A tyrosine on a β-strand of the target, the T-cell receptor beta chain V region 3H.25, lay at the center of the site addressed by this 77-residue minibinder. Every structure and binding outcome below came from prediction, and nothing was measured.

Target sequence: MATRLLCYTVLCLLGARILNSKVIQTPRYLVKGQGQKAKMRCIPEKGHPVVFWYQQNKNNEFKFLINFQNQEVLQQIDMTEKRFSAECPSNSPCSLEIQSSEAGDSALYLCASSLFGTSDYTFGSGTRLLVIGKA

Starting binder: QEEELVESDEDYDVYVQESDEGSEFSLEFDEPVENVHPGEFEKDGKNYTLKVVAKGEDVDEEEVLEKMERAAKKILQ

Co-folded model of the target and the binder:
């Protein structure tokens, strides 16, 4: 019954091997005021056509945002479709952009890549987004 | 000479640098000289690099974030 959940947990652990340098995320820290666009980039591991974006908030909750196979979006949640812009061009880093930052967007944004989309995930070290109010 | 030290204590120095358009990719290669990476901040169409430089081996990421937030709030004033 819980084999599916165990599989996904194990996939995250296996894909999150210590070798984070294979997936490169920039910038490491991103600070934005409310209402500003926030753009971050990911270079997936060479040879990995499947790319994932996750949001990890202060409560250590992971939220799937969007994934790609090559240049095509495979899945995305409604929030991503409405509030984010994302692409994985063939000759450029993948990007994730928040159209208008809100305080609730403050989180660690993780990019992962995979050869098959179900195993051998490699995670970047993340971009830490901090959205601040105006003073 | 655009880099400004805005906070300093025994464990960290915090710098802010106003960036020219398009200079963002010249800034980051290669080694983070210390154990800290630059953060990016934008206000009123100008880009800033927020840099927290650790003086020791023990880097606390939550302190880095707090210092970056403090530096960004100064720019927002």
């Amino acid at each position: 019954m819980a084999t599916r959940l165990l599989c996904y947990t194990v996939l995250c652990l296996l894909g999150a091997r210590i070798l984070n340098s294979k997936v490169i995320q920039t910038p490491r820290y991103l600070v934005k005021g409310q209402g500003q666009k926030a753009k971050m980039r990911c270079i997936p591991e060479k040879g990995h056509p499947v790319v994932f974006w996750y949001q990890q908030n202060k409560n250590n909750e992971f939220k799937f945002l969007i994934n790609f196979q090559n240049q095509e979006v495979l899945q995305q949640i409604d929030m991503t479709e409405k509030r984010f812009s994302a692409e994985c061009p063939s000759n450029s880093p993948c990007s994730l952009e928040i159209q208008s930052s809100e305080a609730g967007d403050s989180a660690l944004y993780l990019c992962a890549s995979s050869l098959f989309g179900t195993s051998d995930y490699t995670f970047g070290s993340g971009t830490r987004l901090l959205v601040i109010g105006k003073a | 000479q655009e880099e400004e030290l805005v906070e300093s204590d025994e464990d960290y120095d915090v710098y802010v640098q106003e960036s020219d358009e398009g200079s963002e990719f010249s800034l980051e290669f290669d080694e983070p000289v210390e154990n800290v990476h630059p953060g990016e901040f934008e206000k009123d169409g100008k880009n800033y690099t927020l840099k927290v430089v650790a003086k020791g081996e023990d880097v606390d990421e939550e302190e880095v974030l707090e210092k970056m937030e403090r530096a960004a709030k100064k720019i927002l004033q």

The tyrosine was target Y29. In the starting model, E40 in the binder's third strand made backbone hydrogen bonds with target Y29 and V31, while binder F41 and L50 packed on that valine. The binder's second helix covered the tyrosine with E61, V64, L65 and M68, then continued past target L130 and I132. Salt bridges joined binder E42 to target K32 and binder E61 to target R28.

## Variant 1: E42I+E69N+K73R

With E42I+E69N+K73R, the modelled interface deteriorated, and the starting design stayed. Binder E42 had paired with target K32 and hydrogen-bonded to the backbone of target Q36, E69 had packed on target L130, and K73 had grazed target I132. The variant could not be placed reliably. Isoleucine cannot form a salt bridge, a plausible cost, but the three changes were not separated.

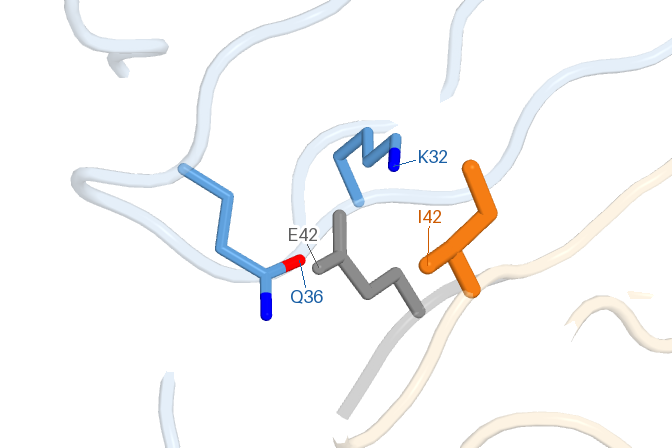
E42I is shown with target K32 and Q36, with the old side chain in gray, the new one in orange and target residues in blue. Dashes in these pictures mark polar contacts in a single prediction; the text follows the consensus of the predictions, so the two can differ.

## Variant 2: E31S+P38E

E31S+P38E gave a predicted gain and became the best design so far. Binder position 31, in the first helix, had no steady target contact either way. At position 38 in the third strand, glutamate only brushed target R28 and Y29, as proline had. The pose shifted and binder A72 lost its packing on target V31. These contacts did not explain the gain.

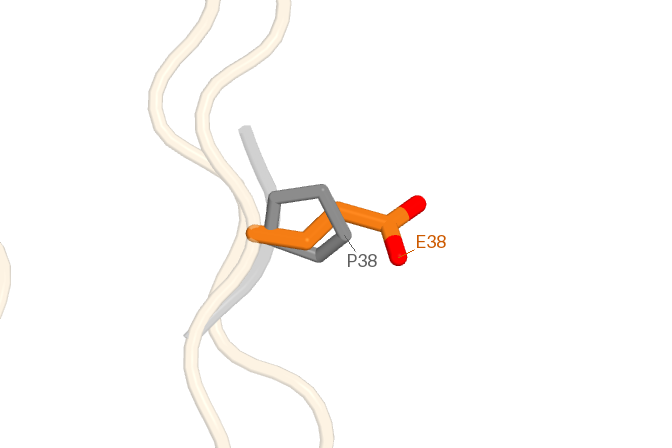
P38E is shown with the old binder laid onto the new pose, with no target residue close enough to draw.

## Variant 3: H37F+E42R

The pair H37F+E42R was computed to be unfavorable and was dropped. Binder H37 had packed on target Y29 and hydrogen-bonded to it and to target R28. Phenylalanine keeps a ring but lacks the polar nitrogens, while arginine at 42 would bring a positive charge toward target K32. Either could explain why no dependable pose emerged.

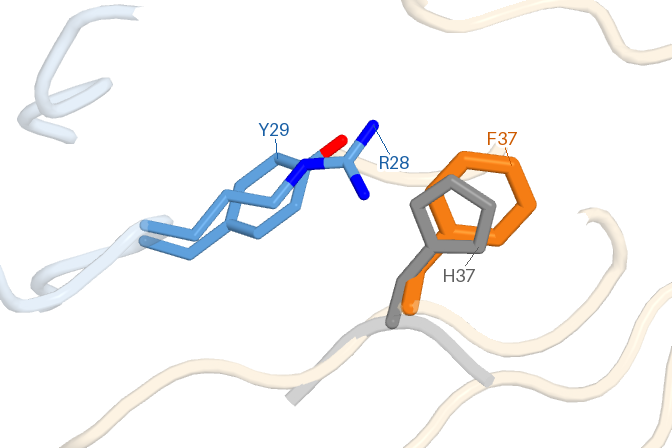
H37F is shown with target R28 and Y29.

## Variant 4: L76R

L76R left the modelled interface about level and was not kept. Near the end of the binder's second helix, leucine had packed on target A135. Arginine instead packed on target I132 and hydrogen-bonded to the backbone of target G133, and binder F25 gained packing on target T26. The new contacts brought no clear advantage here.

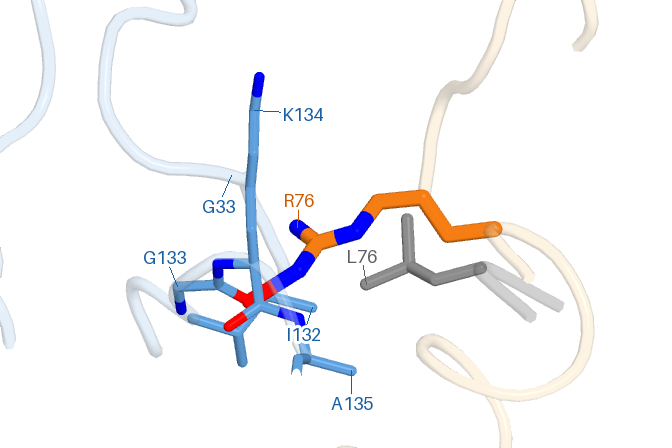
L76R is shown with target G33, I132, G133, K134 and A135.

## Variant 5: V36Y

A predicted loss followed V36Y, which was discarded. The valine, in the binder's third strand, had just reached target R28, whereas tyrosine made no steady target contact. Neighboring binder H37 also lost its hydrogen bond to that arginine, suggesting that the larger ring disturbed this end of the strand while adding nothing.

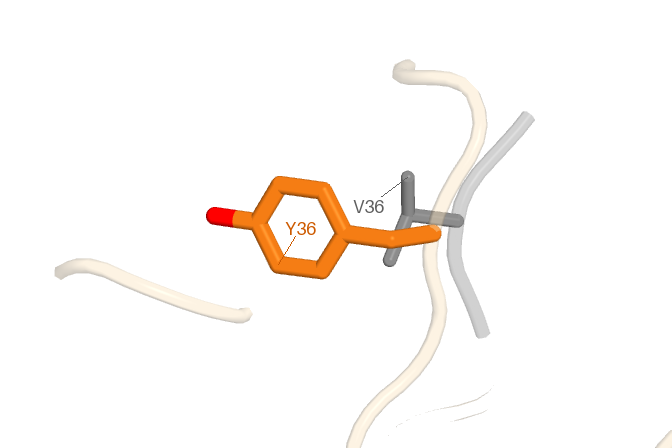
V36Y is shown, with no target residue near enough to draw.

## Variant 6: S31L+E42G

The modelled interface deteriorated under S31L+E42G, and neither change was retained. Binder S31 had made no lasting target contact, so the likelier cause of the now uncertain pose was glycine at 42. It removes the side chain that paired with target K32 and tends to loosen a strand, though it was not tried alone.

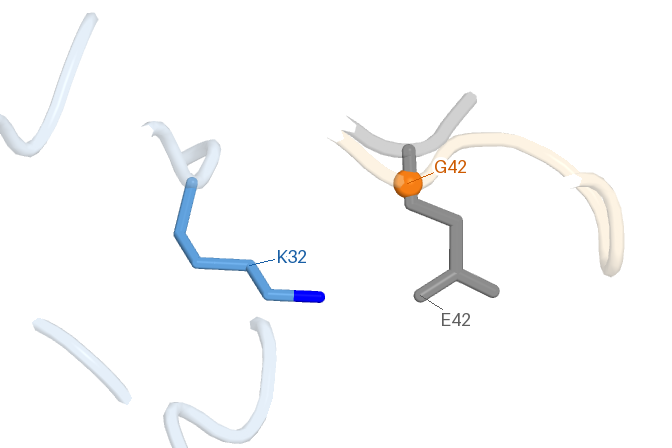
E42G is shown with target K32.

## Variant 7: D58E

D58E made no appreciable difference to the prediction and was set aside. Neither acid held a target contact from this binder loop. The pose shifted, but a neutral result was reasonable for a change that kept the charge and added one methylene outside the interface.

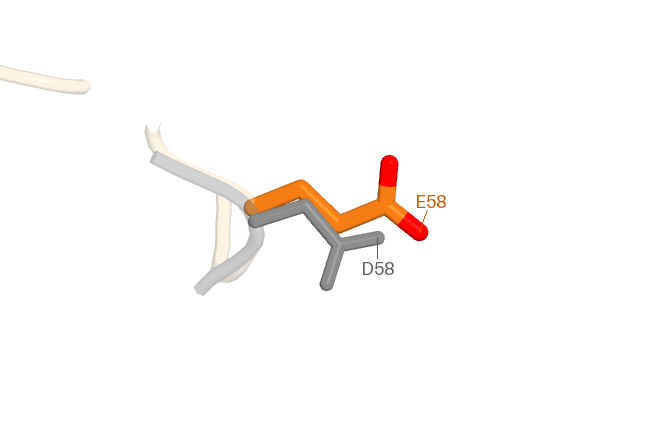
D58E is shown, with no target residue within drawing range.

## Variant 8: V36L+G39K

V36L+G39K produced a large predicted loss and was rejected. Binder V36 and G39 had lightly touched target R28 and Y29, respectively, and the variant had no trustworthy placement. G39 sat directly before the residue that paired with the target's strand. A lysine there may have crowded the two backbones, although a contribution from V36L could not be excluded.

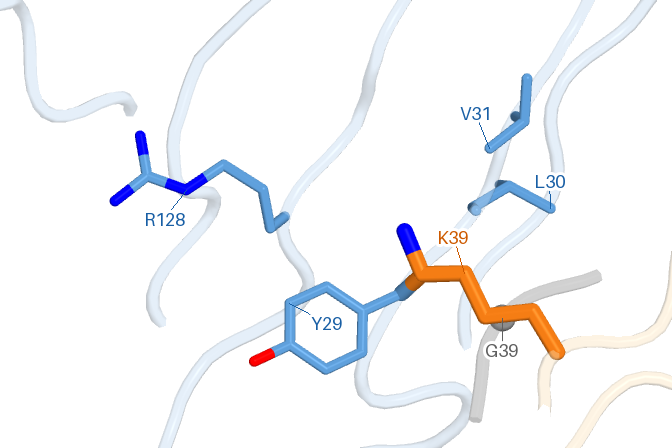
G39K is shown with target Y29, L30, V31 and R128.

## Variant 9: A72V

On its own, A72V was computed to be unfavorable, so alanine stayed. From the binder's second helix, it had made only glancing contact with target V31 and I132. Those hydrophobic neighbors might seem to invite valine, yet the pose became uncertain. A β-branched side chain suits helices less well and may also have been too wide for the gap.

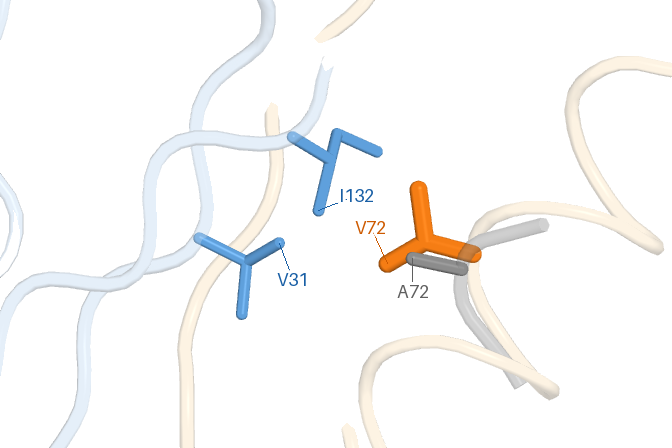
A72V is shown with target V31 and I132.

## Variant 10: P32A+E40P+K43Y

The modelled interface improved with P32A+E40P+K43Y, and all three were carried forward. Binder positions 32 and 43 had no steady target contact before or after. P40 kept the packing on target P27 and the backbone hydrogen bond with target V31, but lost the one with target Y29, consistent with proline having no amide hydrogen. The pose shifted, and binder H37 lost its bond to target R28. Proline may have usefully stiffened the strand, but no single change could be credited.

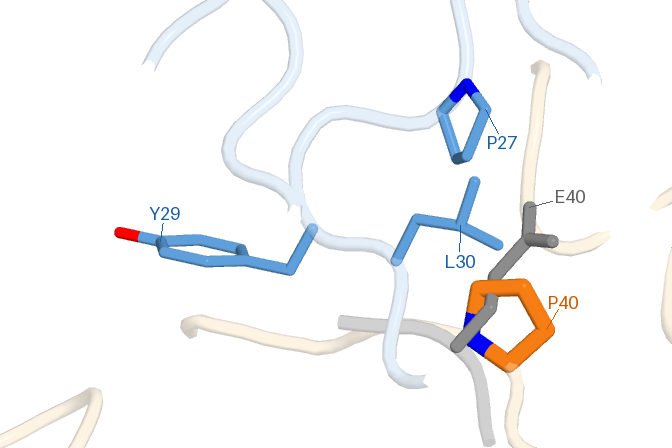
E40P is shown with target P27, Y29 and L30.

## Variant 11: P40S+F41M+E69L

P40S+F41M+E69L was computed to be strongly unfavorable and went no further. Binder P40 had contacted target P27 and V31, F41 had packed on target V31 and I132, and E69 on target L130 and I132. No reliable pose remained. Replacing two rigid rings with more flexible residues may have weakened the strand's fit, but the change in the helix could also have mattered.

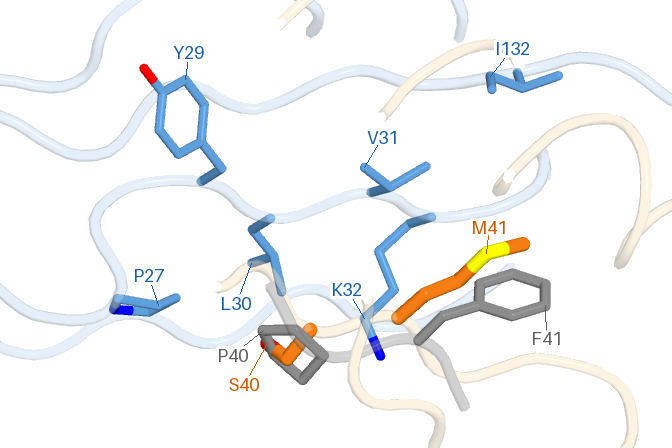
P40S and F41M are shown with target P27, Y29, L30, V31, K32 and I132.

## Variant 12: E38Y+F41E

The prediction fell sharply for E38Y+F41E, leaving the best design so far unchanged. Binder E38 had only skimmed target Y29, while F41 had covered target V31 and I132. A carboxylate is a poor partner for those hydrophobic side chains, which could explain the lack of a credible pose, though the tyrosine may have shared the blame.

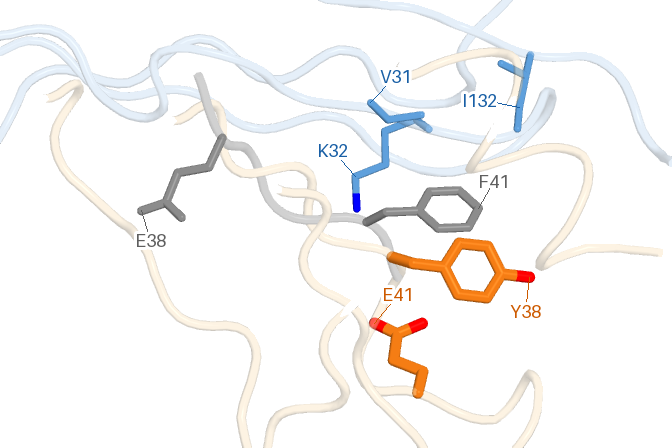
F41E and E38Y are shown with target V31, K32 and I132, with the variant laid onto the earlier design's pose.

## Variant 13: L76R

L76R, now made on the design carrying P32A+E40P+K43Y, gave a predicted gain and was kept. Arginine again packed on target I132 and hydrogen-bonded to the backbone of target G133, but this time it also preserved leucine's packing on target A135. Its long aliphatic stem and polar tip suited this junction of strand and loop. The shifted pose perhaps allowed all three contacts at once.

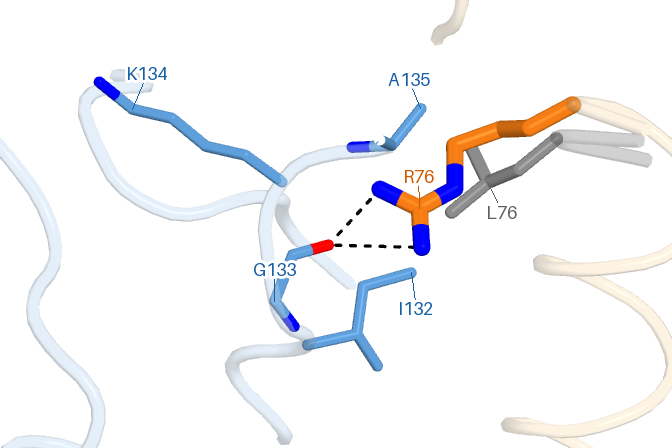
L76R is shown with target I132, G133, K134 and A135.

## Variant 14: E69A

E69A improved the modelled interface and joined the best design so far. The binder's glutamate had packed on target L130 and I132, whereas alanine only brushed these and target V31. Along the same helix, E61 gained packing on target R128, E62 formed a salt bridge with it, and L65 gained packing on target L130. Binder P40 lost its backbone bond with target V31, and M68 its packing there. Removing a sizeable charged group from a hydrophobic patch probably let the helix settle better.

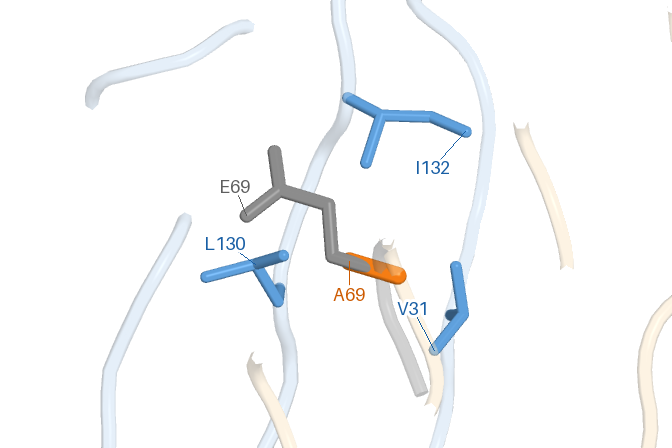
E69A is shown with target V31, L130 and I132, with the old binder laid onto the new pose.

## Variant 15: E38L

E38L alone caused a large predicted loss and was not adopted. Binder E38 had made only marginal contact with target Y29, yet with leucine the complex could not be modelled with confidence. So slight a contact did not explain so large an effect.

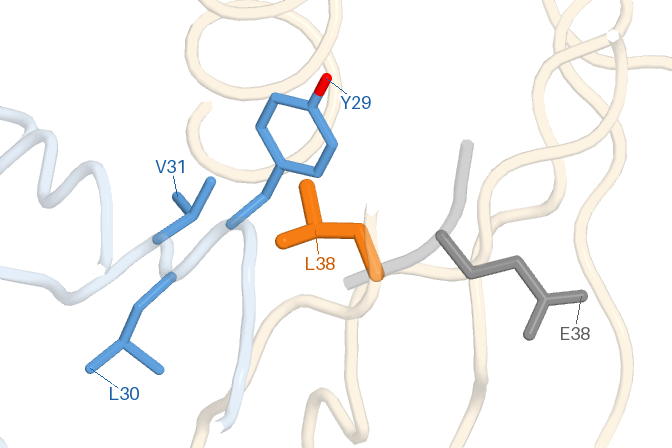
E38L is shown with target Y29, L30 and V31, with the variant laid onto the earlier design's pose.

## Variant 16: E38L+M68F

With E38L+M68F, the modelled interface deteriorated severely, and the pair was discarded. Binder M68 had packed on target Y29, which E38 grazed, and the variant's placement was unresolved. Since E38L had been very costly alone, this showed only that phenylalanine at 68 did not rescue it.

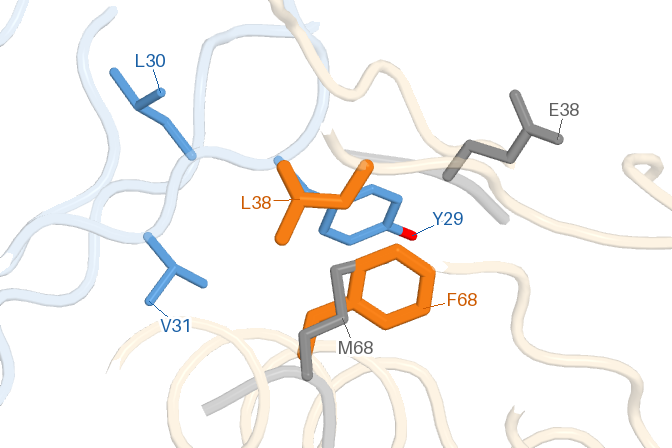
M68F and E38L are shown with target Y29, L30 and V31, with the variant laid onto the earlier design's pose.

## What the target wants

Variant 14 was the best overall, carrying E31S+P32A+P38E+E40P+K43Y+E69A+L76R. It was predicted to be far better than the start, with a confidently modelled interface.

Final binder: QEEELVESDEDYDVYVQESDEGSEFSLEFDSAVENVHEGPFEYDGKNYTLKVVAKGEDVDEEEVLEKMARAAKKIRQ

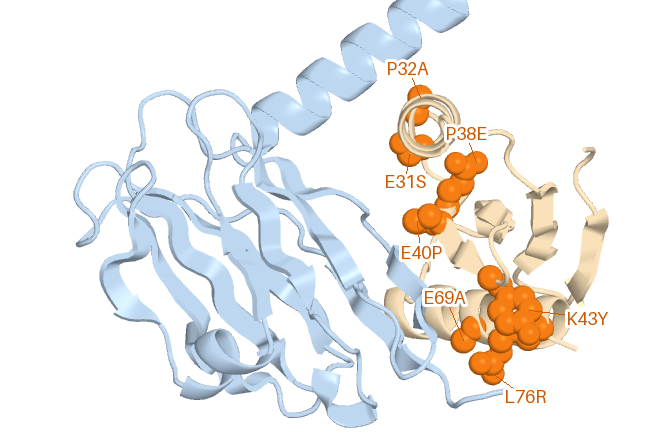
The whole final complex is shown with the target in pale blue, the binder in pale orange and the side chains that differ from the start as orange spheres.

The predictions favored hydrophobic cover of target Y29 by binder V64, L65 and M68, with H37 adding a hydrogen-bonding ring. Binder P40 packed on target P27 and L30, L50 on target V31, and aromatic F41 on both V31 and I132 of the target. Around this core, acidic E61 and E62 met the target's arginines R28 and R128. The long side chains of binder K73 and R76 lay on target I132, with R76 also bonding to the target's backbone.

The models preferred small alanines at binder 69 and 72, facing the hydrophobic patch, and disfavored valine at 72, tyrosine at 36 and leucine in place of E38. On weaker evidence, from combined changes only, they also favored keeping binder H37, G39, F41 and E42, the last of which ended with its bond to the backbone of target Q36 but without its salt bridge.